Interviewer: The target is a HicB family antitoxin from an Actinomycetes toxin-antitoxin system.

Target sequence: MSELNVTATRWEGGWELEIGPDQHTSVRSLAKARQQVVDFLDTVTPEVNHSTWTINIIPCLGGLEQAVRAAKQSTVQAALLSANAAKQSRNVARQLRNQGYTVADCAVILGVSRSRVSQLVNS

Starting minibinder: PSEEERKRSRRVQRRMMRLARKVIKDPKLKERLVKLIYANFGGEMSLEWELNFLIRVINKLIKRFPEEKEQLLEIKKEAEKILSQ

A model of the two together, with the target as the first chain:
Amino acid sequence: MSELNVTATRWEGGWELEIGPDQHTSVRSLAKARQQVVDFLDTVTPEVNHSTWTINIIPCLGGLEQAVRAAKQSTVQAALLSANAAKQSRNVARQLRNQGYTVADCAVILGVSRSRVSQLVNS
Amino acid sequence: PSEEERKRSRRVQRRMMRLARKVIKDPKLKERLVKLIYANFGGEMSLEWELNFLIRVINKLIKRFPEEKEQLLEIKKEAEKILSQ
Repeated sequence: MSELNVTATRWEGGWELEIGPDQHTSVRSLAKARQQVVDFLDTVTPEVNHSTWTINIIPCLGGLEQAVRAAKQSTVQAALLSANAAKQSRNVARQLRNQGYTVADCAVILGVSRSRVSQLVNS
Repeated sequence: PSEEERKRSRRVQRRMMRLARKVIKDPKLKERLVKLIYANFGGEMSLEWELNFLIRVINKLIKRFPEEKEQLLEIKKEAEKILSQ
């Protein structure tokens, strides 16, 4: 599996994509950057299929790069905590229901809605 | 861009590719630059953008391939001439 890092520099209302010292292309929007790099490489090196490559578009953000990375990492950690909390809640909700506690009481005990208790037990 | 603008861009693309083939001495740089021009014209950007982008890239290539400076400047001058039309 091939991996490629491509530097994106904001320029004149679009982005310059630098793949190498003599390999440059451009896009108007970063959303199209990966596909543009694939198309460029397929054009200049047609004997290789680049569509399966891992292409990392790295924007030059003038010092905000670390802040963006930290925000993304925090988002991932929040998702992991949420998934773990849901797993714990499912286990406890099922045990409570098996012991005869009502859905309404489970909702209070777990601090969730009654509809959420039903969802947890049936998931 | 319009279909007419894309046709104009492709005519400029061929003109610039032909010039690069004519003037660049190093066979590796020639092949790479011709392919770069081919790949960066006739797409979603305006011809004005594409020419200015080529000039930007040429300015970087002059620093990286100083032995081809005069040939790269000739390509740059042609791009600038087209922009002034």

Designer: All structures and binding effects here are a prediction model's best guesses, not measurements.

Interviewer: True or false: changing the binder's Arg56 to Glu and Lys60 to Ile would favor binding.

Designer: False; predicted binding is far worse. Both original residues form salt bridges with target Glu16, and Lys60 also pairs with target Glu18. The variant has no reliable pose. Removing positive charges and adding a negative one probably suits this acidic patch poorly, though neither change is isolated.

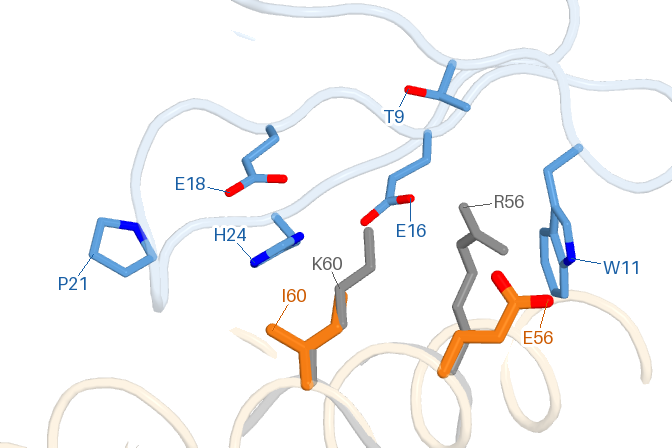
Arg56 to Glu and Lys60 to Ile on the incumbent's pose, with old side chains gray, new ones orange, and target residues including Glu16 and Glu18 blue. The close-ups each come from a single predicted structure, whose polar contacts are dashed; some don't hold up in repeat predictions, and the text doesn't count them.

Interviewer: Briefly, what do Tyr38 to Thr and Val57 to Glu do together?

Designer: They greatly impair predicted binding. Tyr38 rests against target Thr43 and Val57 against target His24, and without them the binder's placement is uncertain. Lost packing could be responsible, as could a new acid near target Glu16.

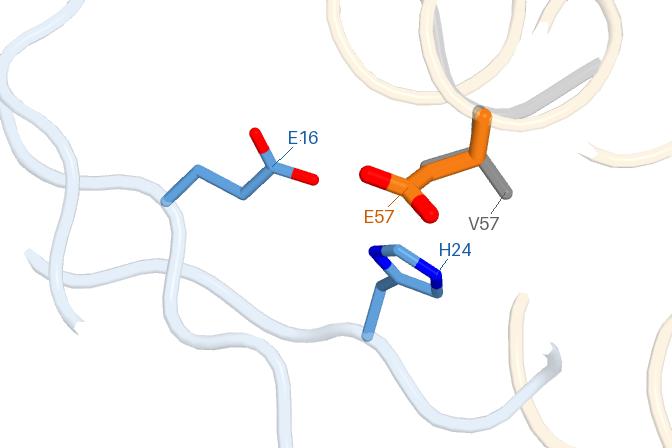
Val57 to Glu on the incumbent's pose, near target Glu16 and His24.

Interviewer: Tag the Phe53 to Tyr variant: better, worse or tie.

Designer: Worse, by a large predicted margin. Phe53 nestles among target Trp11, Glu16, His24, Thr25 and Ser26, whereas tyrosine yields no dependable pose. This snug site may have no room for a hydroxyl.

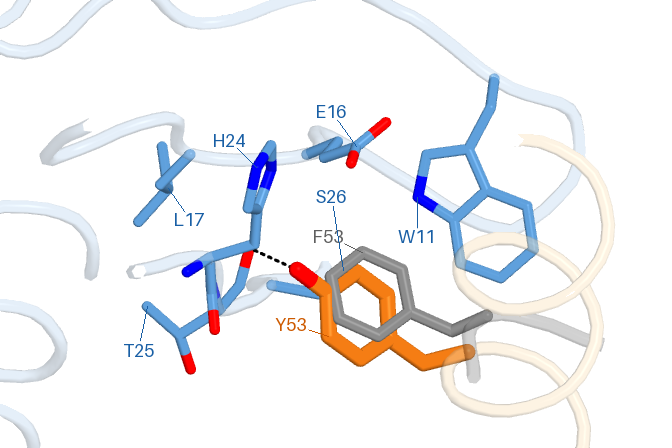
Phe53 to Tyr, among target Trp11, Glu16 and His24.

Interviewer: Does the Leu36 to Phe variant bind less well than the incumbent?

Designer: Yes, far less well in the prediction. Leu36, on the second helix, only grazes target Asp22, His24 and Phe40. A bulky ring might crowd them, but there is no trustworthy pose to confirm that.

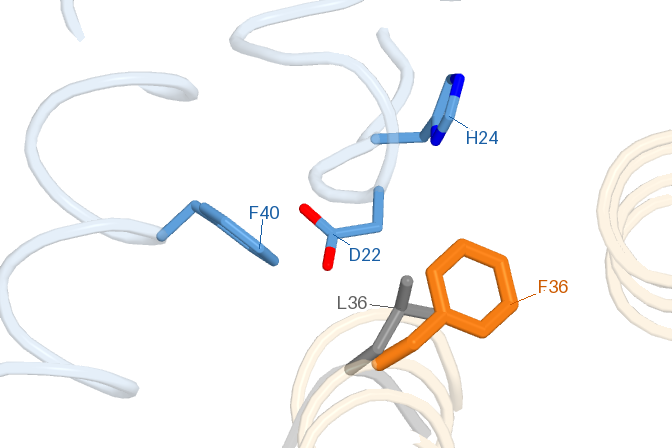
Leu36 to Phe, near target Asp22, His24 and Phe40.

Interviewer: Does Asn40 to Val disrupt association with the target?

Designer: Yes, modelled association suffers severely. Asn40 hydrogen-bonds to the target's His24 backbone and to Thr25. Valine's side chain cannot bond to that strand, which may be why no clear pose emerges.

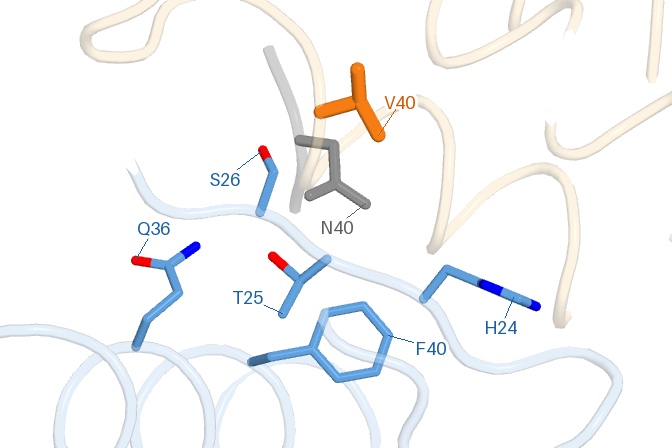
Asn40 to Val, beside target His24 and Thr25.

Interviewer: True or false: Tyr38 to Thr alone would favor binding.

Designer: False; it is predicted to disfavor binding, and the pose becomes uncertain. Threonine is probably too short to replace the ring against target Thr43. The earlier pair fares worse still, suggesting that Val57 to Glu adds harm of its own.

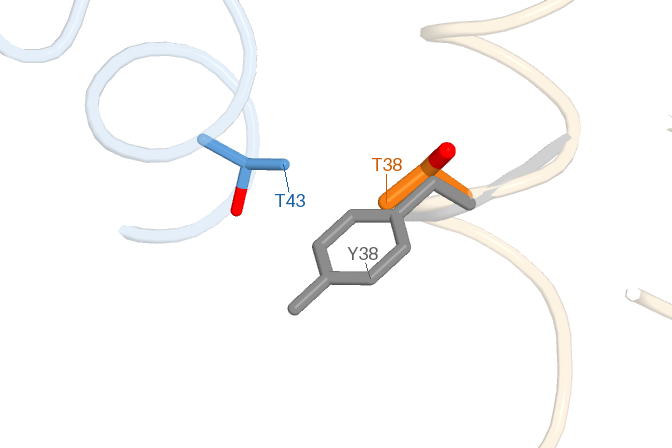
Tyr38 to Thr, beside target Thr43.

Interviewer: Briefly, Arg32 to Met and binding?

Designer: It impairs predicted binding. Arg32 forms a salt bridge with Asp22 on a target loop. Methionine gives up that charge, apparently without compensation, and the binder cannot be placed reliably.

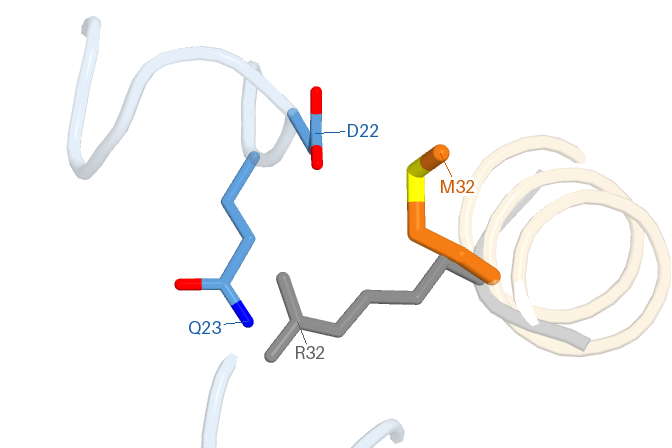
Arg32 to Met, near target Asp22 and Gln23.

Interviewer: Better, worse or tie for Asn40 to Tyr with Lys60 to Arg?

Designer: Far worse, as computed, with no settled pose. Tyrosine may be too large to reproduce Asn40's bonds to target His24 and Thr25. Arginine keeps the charge facing target Glu16 and Glu18 but alters its shape. Either change could be responsible.

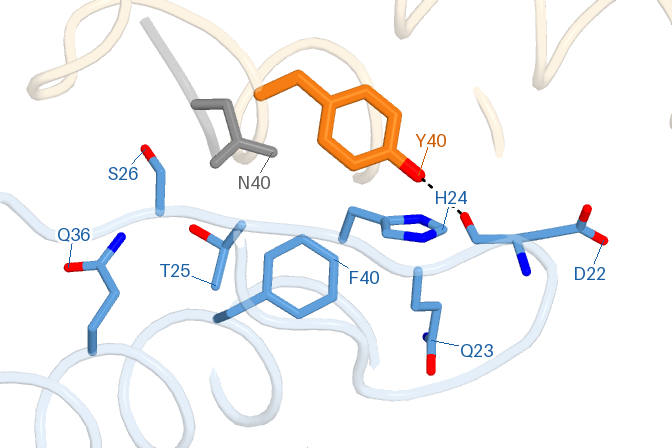
Asn40 to Tyr, near target His24, Thr25 and Phe40.

Interviewer: Does the Trp49 to His variant bind less well than the incumbent?

Designer: No, it is predicted to bind far better and becomes the incumbent. Trp49, on the third helix, lies against target Trp11 and Ser26. Histidine instead touches target Val27 and hydrogen-bonds to Ser26 and the Gly13 backbone. The smaller ring seems to fit better, despite losses elsewhere, including binder Lys35's bond to the target's Val44 backbone.

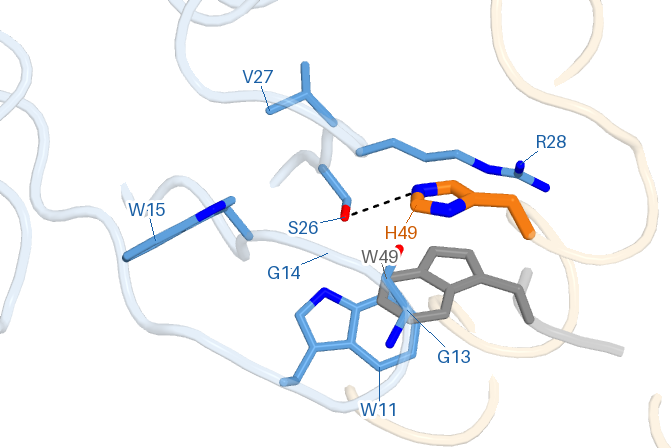
Trp49 to His, among target Trp11, Gly13, Ser26 and Val27.

Interviewer: Does Lys60 to His disrupt association?

Designer: Yes, the predicted disruption is large, and the pose is unresolved. In this incumbent, Lys60 pairs with target Glu16. Histidine is shorter and mostly neutral, so it probably cannot sustain that salt bridge.

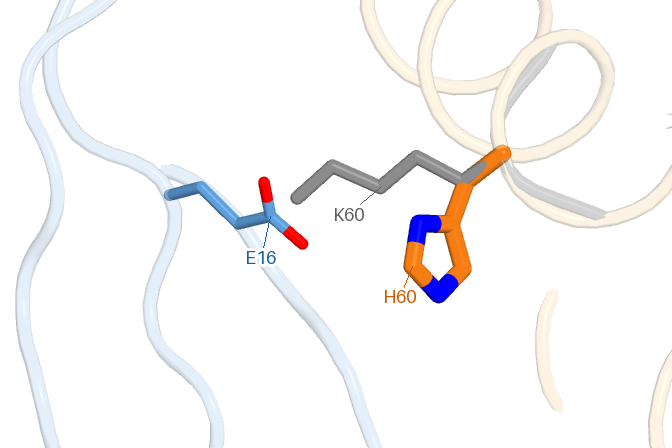
Lys60 to His on the incumbent's pose, beside target Glu16.

Interviewer: True or false: Asn52 to Phe with Phe53 to Ile would favor binding.

Designer: False; expected binding falls sharply. Position 52 still touches target Trp11, but Ile53 loses the old ring's contacts with target Trp11 and Ser26. The binder shifts, gaining some contacts but losing His49's bond to target Ser26. An underfilled site at 53 is plausible, though the changes are not separated.

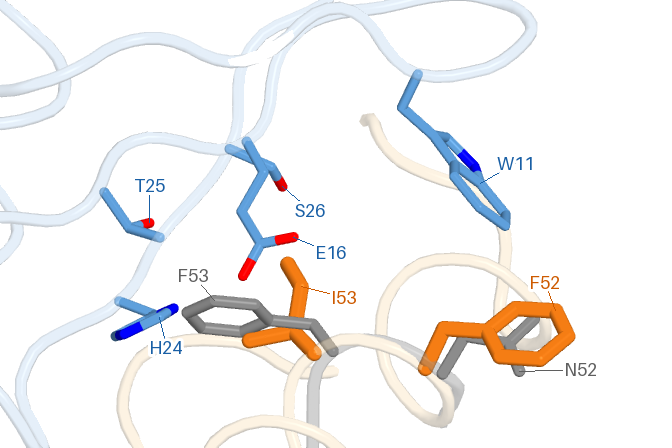
Asn52 to Phe and Phe53 to Ile near target Trp11, His24 and Ser26, with the old binder laid onto the new pose.

Interviewer: Briefly, how does Arg32 to Phe affect binding?

Designer: It improves predicted binding and is carried forward. The salt bridge to target Asp22 goes, but the ring lies against both Asp22 and His24, and binder Leu36 now meets that histidine too. Aromatic packing apparently repays the lost charge where methionine does not.

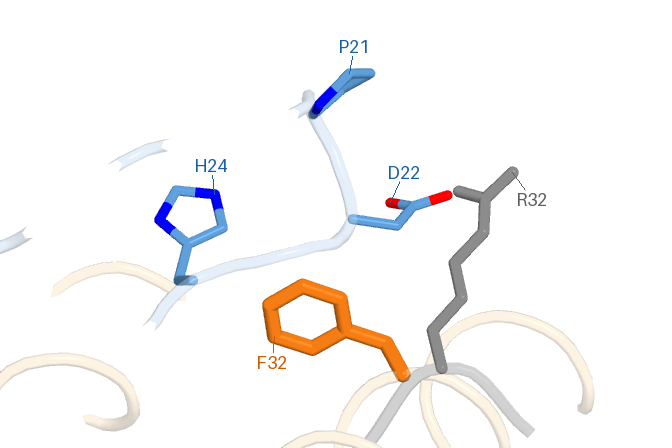
Arg32 to Phe, beside target Asp22 and His24.

Interviewer: Tag His49 to Leu: better, worse or tie.

Designer: Worse, with a steep predicted drop. His49 now lies along target Ser26, Val27 and Arg28, bonding to Gly13 and Ser26. Leucine merely brushes target Trp11, Gly13 and Arg28, suggesting that it fills the site poorly.

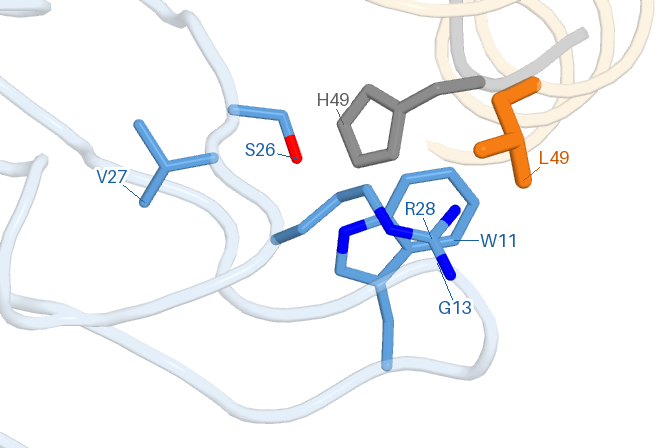
His49 to Leu, near target Trp11, Gly13 and Arg28.

Interviewer: Does the His49 to Ile variant bind less well than the incumbent?

Designer: Yes, predicted binding weakens, though less than with leucine. Isoleucine leans on target Trp11 but gives up histidine's contacts. Binder Met45 gains contacts with target Ser26 and Arg28, perhaps softening the loss.

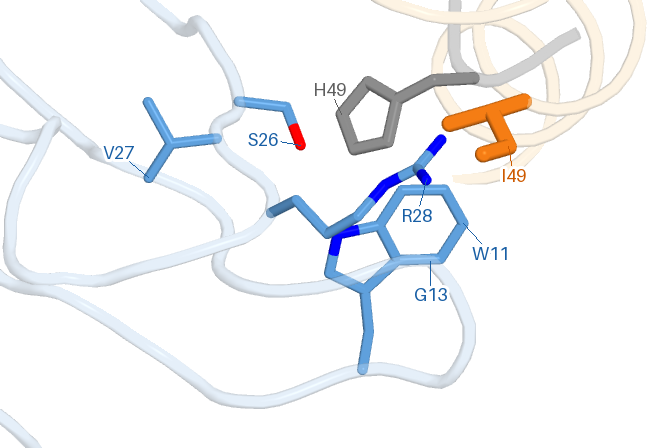
His49 to Ile, near target Trp11, Ser26 and Arg28.

Interviewer: Does Lys60 to Asn disrupt association?

Designer: Yes, badly, according to the prediction, which offers no firm pose. A short, neutral amide cannot make the salt bridge to target Glu16. As with histidine, both reach and charge probably matter.

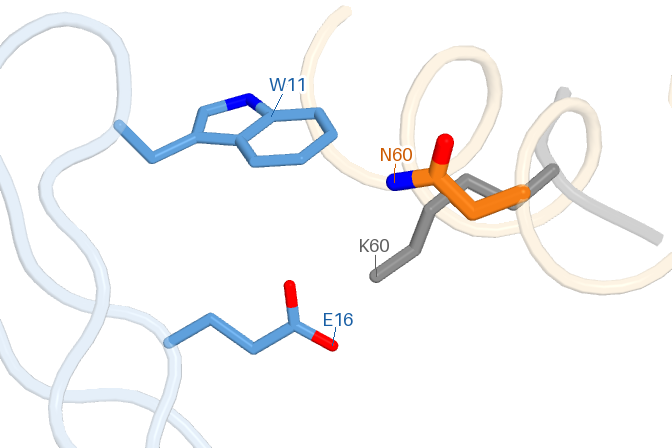
Lys60 to Asn, near target Trp11 and Glu16.

Interviewer: True or false: His49 to Phe would favor binding.

Designer: False; predicted binding is about the same, so His49 stays. Phenylalanine lacks histidine's hydrogen bonds but covers target Trp11, Gly13, Ser26, Val27 and Arg28, while binder Ser46 gains a bond to that arginine. A single flat ring may therefore matter more here than histidine's particular bonds.

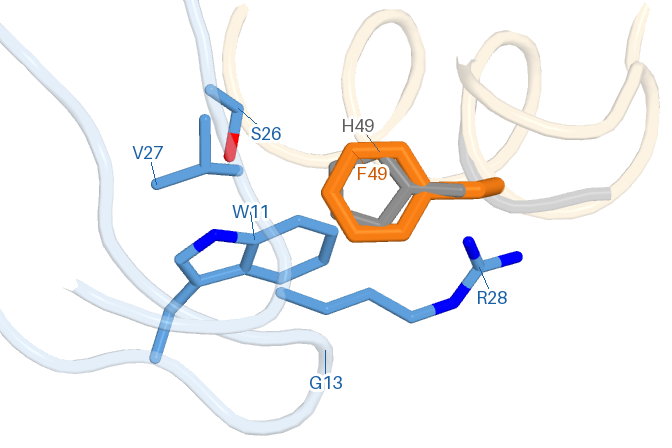
His49 to Phe, among target Trp11, Ser26, Val27 and Arg28.

Interviewer: Briefly, what does Glu50 to Asn with Arg56 to Tyr do?

Designer: It improves predicted binding, and both changes are kept. Arg56 touches target Trp11 and forms a salt bridge with Glu16; tyrosine rests against both and hydrogen-bonds to Glu16. Position 50 has no consistent target contact before or after. Tyrosine's fit is a plausible explanation, but removing a negative charge near an acidic target patch could also help.

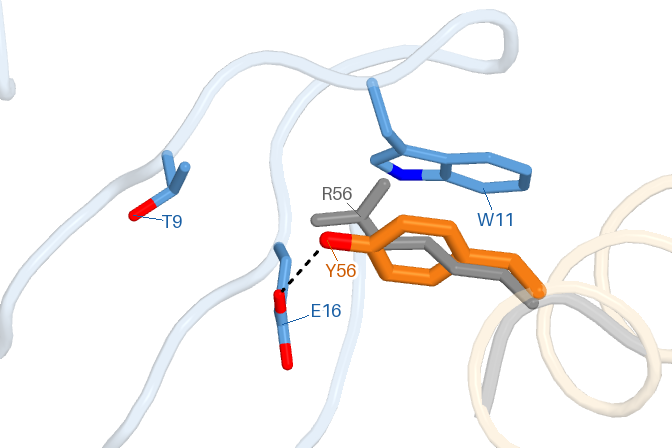
Arg56 to Tyr, beside target Trp11 and Glu16.

Interviewer: Better, worse or tie for Leu36 to Ala with Phe53 to Arg?

Designer: Much worse in the prediction, with no convincing pose. Alanine probably loses Leu36's contact with target His24, while arginine puts a flexible, charged chain where a ring spans target Trp11 and the His24 to Ser26 strand. Their separate costs are unknown.

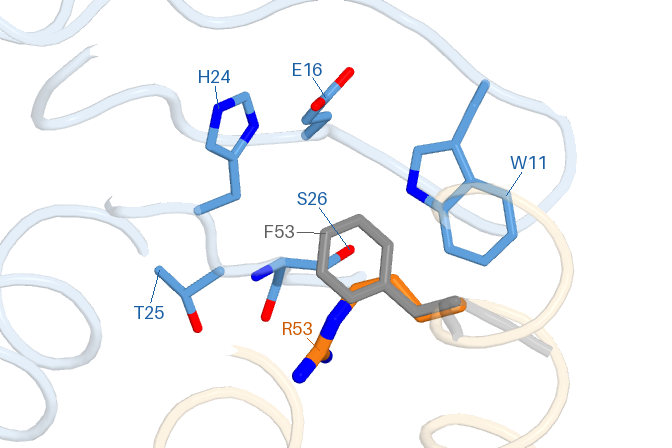
Phe53 to Arg on the incumbent's pose, among target Trp11, Glu16 and His24.

Interviewer: Does the Asn40 to Leu variant bind less well than the incumbent?

Designer: Yes, far less well, as modelled. Leucine still touches target Thr25 but loses the hydrogen bonds to it and to the His24 backbone. Binder Lys35 also loses contact with target Val44. Since leucine is similar in size to asparagine, the polar amide seems to be what counts.

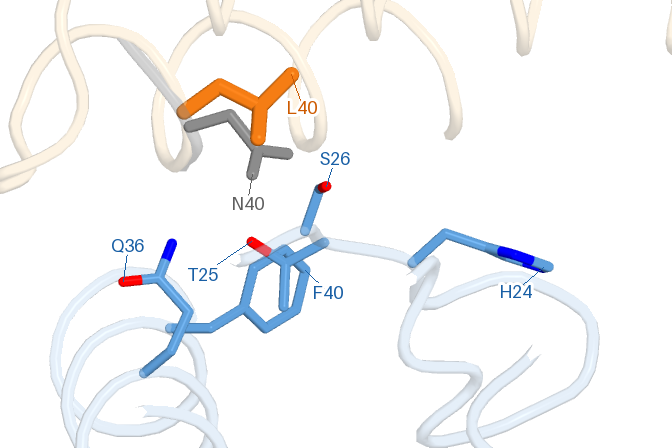
Asn40 to Leu, beside target His24 and Thr25.

Interviewer: Which design comes out best overall?

Designer: The one carrying Arg32 to Phe, Trp49 to His, Glu50 to Asn and Arg56 to Tyr. It is predicted to bind far better than the start, with a confidently modelled interface.

Its sequence: PSEEERKRSRRVQRRMMRLARKVIKDPKLKEFLVKLIYANFGGEMSLEHNLNFLIYVINKLIKRFPEEKEQLLEIKKEAEKILSQ

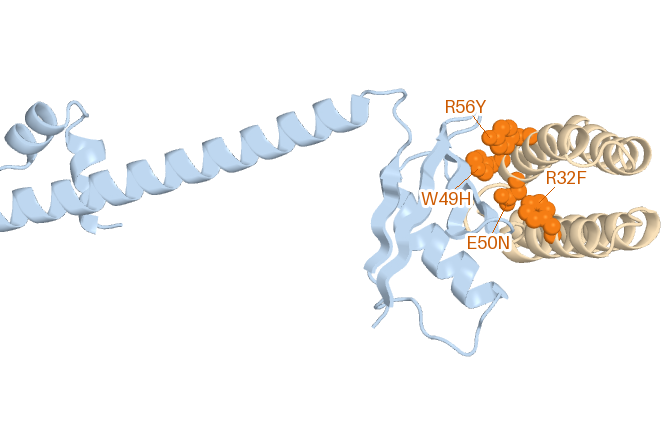
The whole final complex, with the target pale blue, the binder pale orange and side chains that differ from the start as orange spheres.

Interviewer: What does this target want from a binder?

Designer: The predictions favor close packing around the target's Trp11 and its His24 to Ser26 strand, held by a few polar contacts. On the binder, that means phenylalanine at 53, asparagine at 40 to bond with the strand, and lysine at 60 to pair with target Glu16. Position 49 prefers a single ring, histidine or phenylalanine, and Phe32 suits target Asp22 and His24. Tyr56 is favored in company with Asn50, while Leu36, Tyr38 and probably Val57 are worth keeping.

The predictions disfavor tryptophan or branched aliphatic side chains at 49, hydrophobic replacements at 40, shorter neutral residues at 60, a bulky ring at 36, and even an added hydroxyl at 53. New acids facing the target's Glu16 also look risky, though that evidence comes only from paired changes.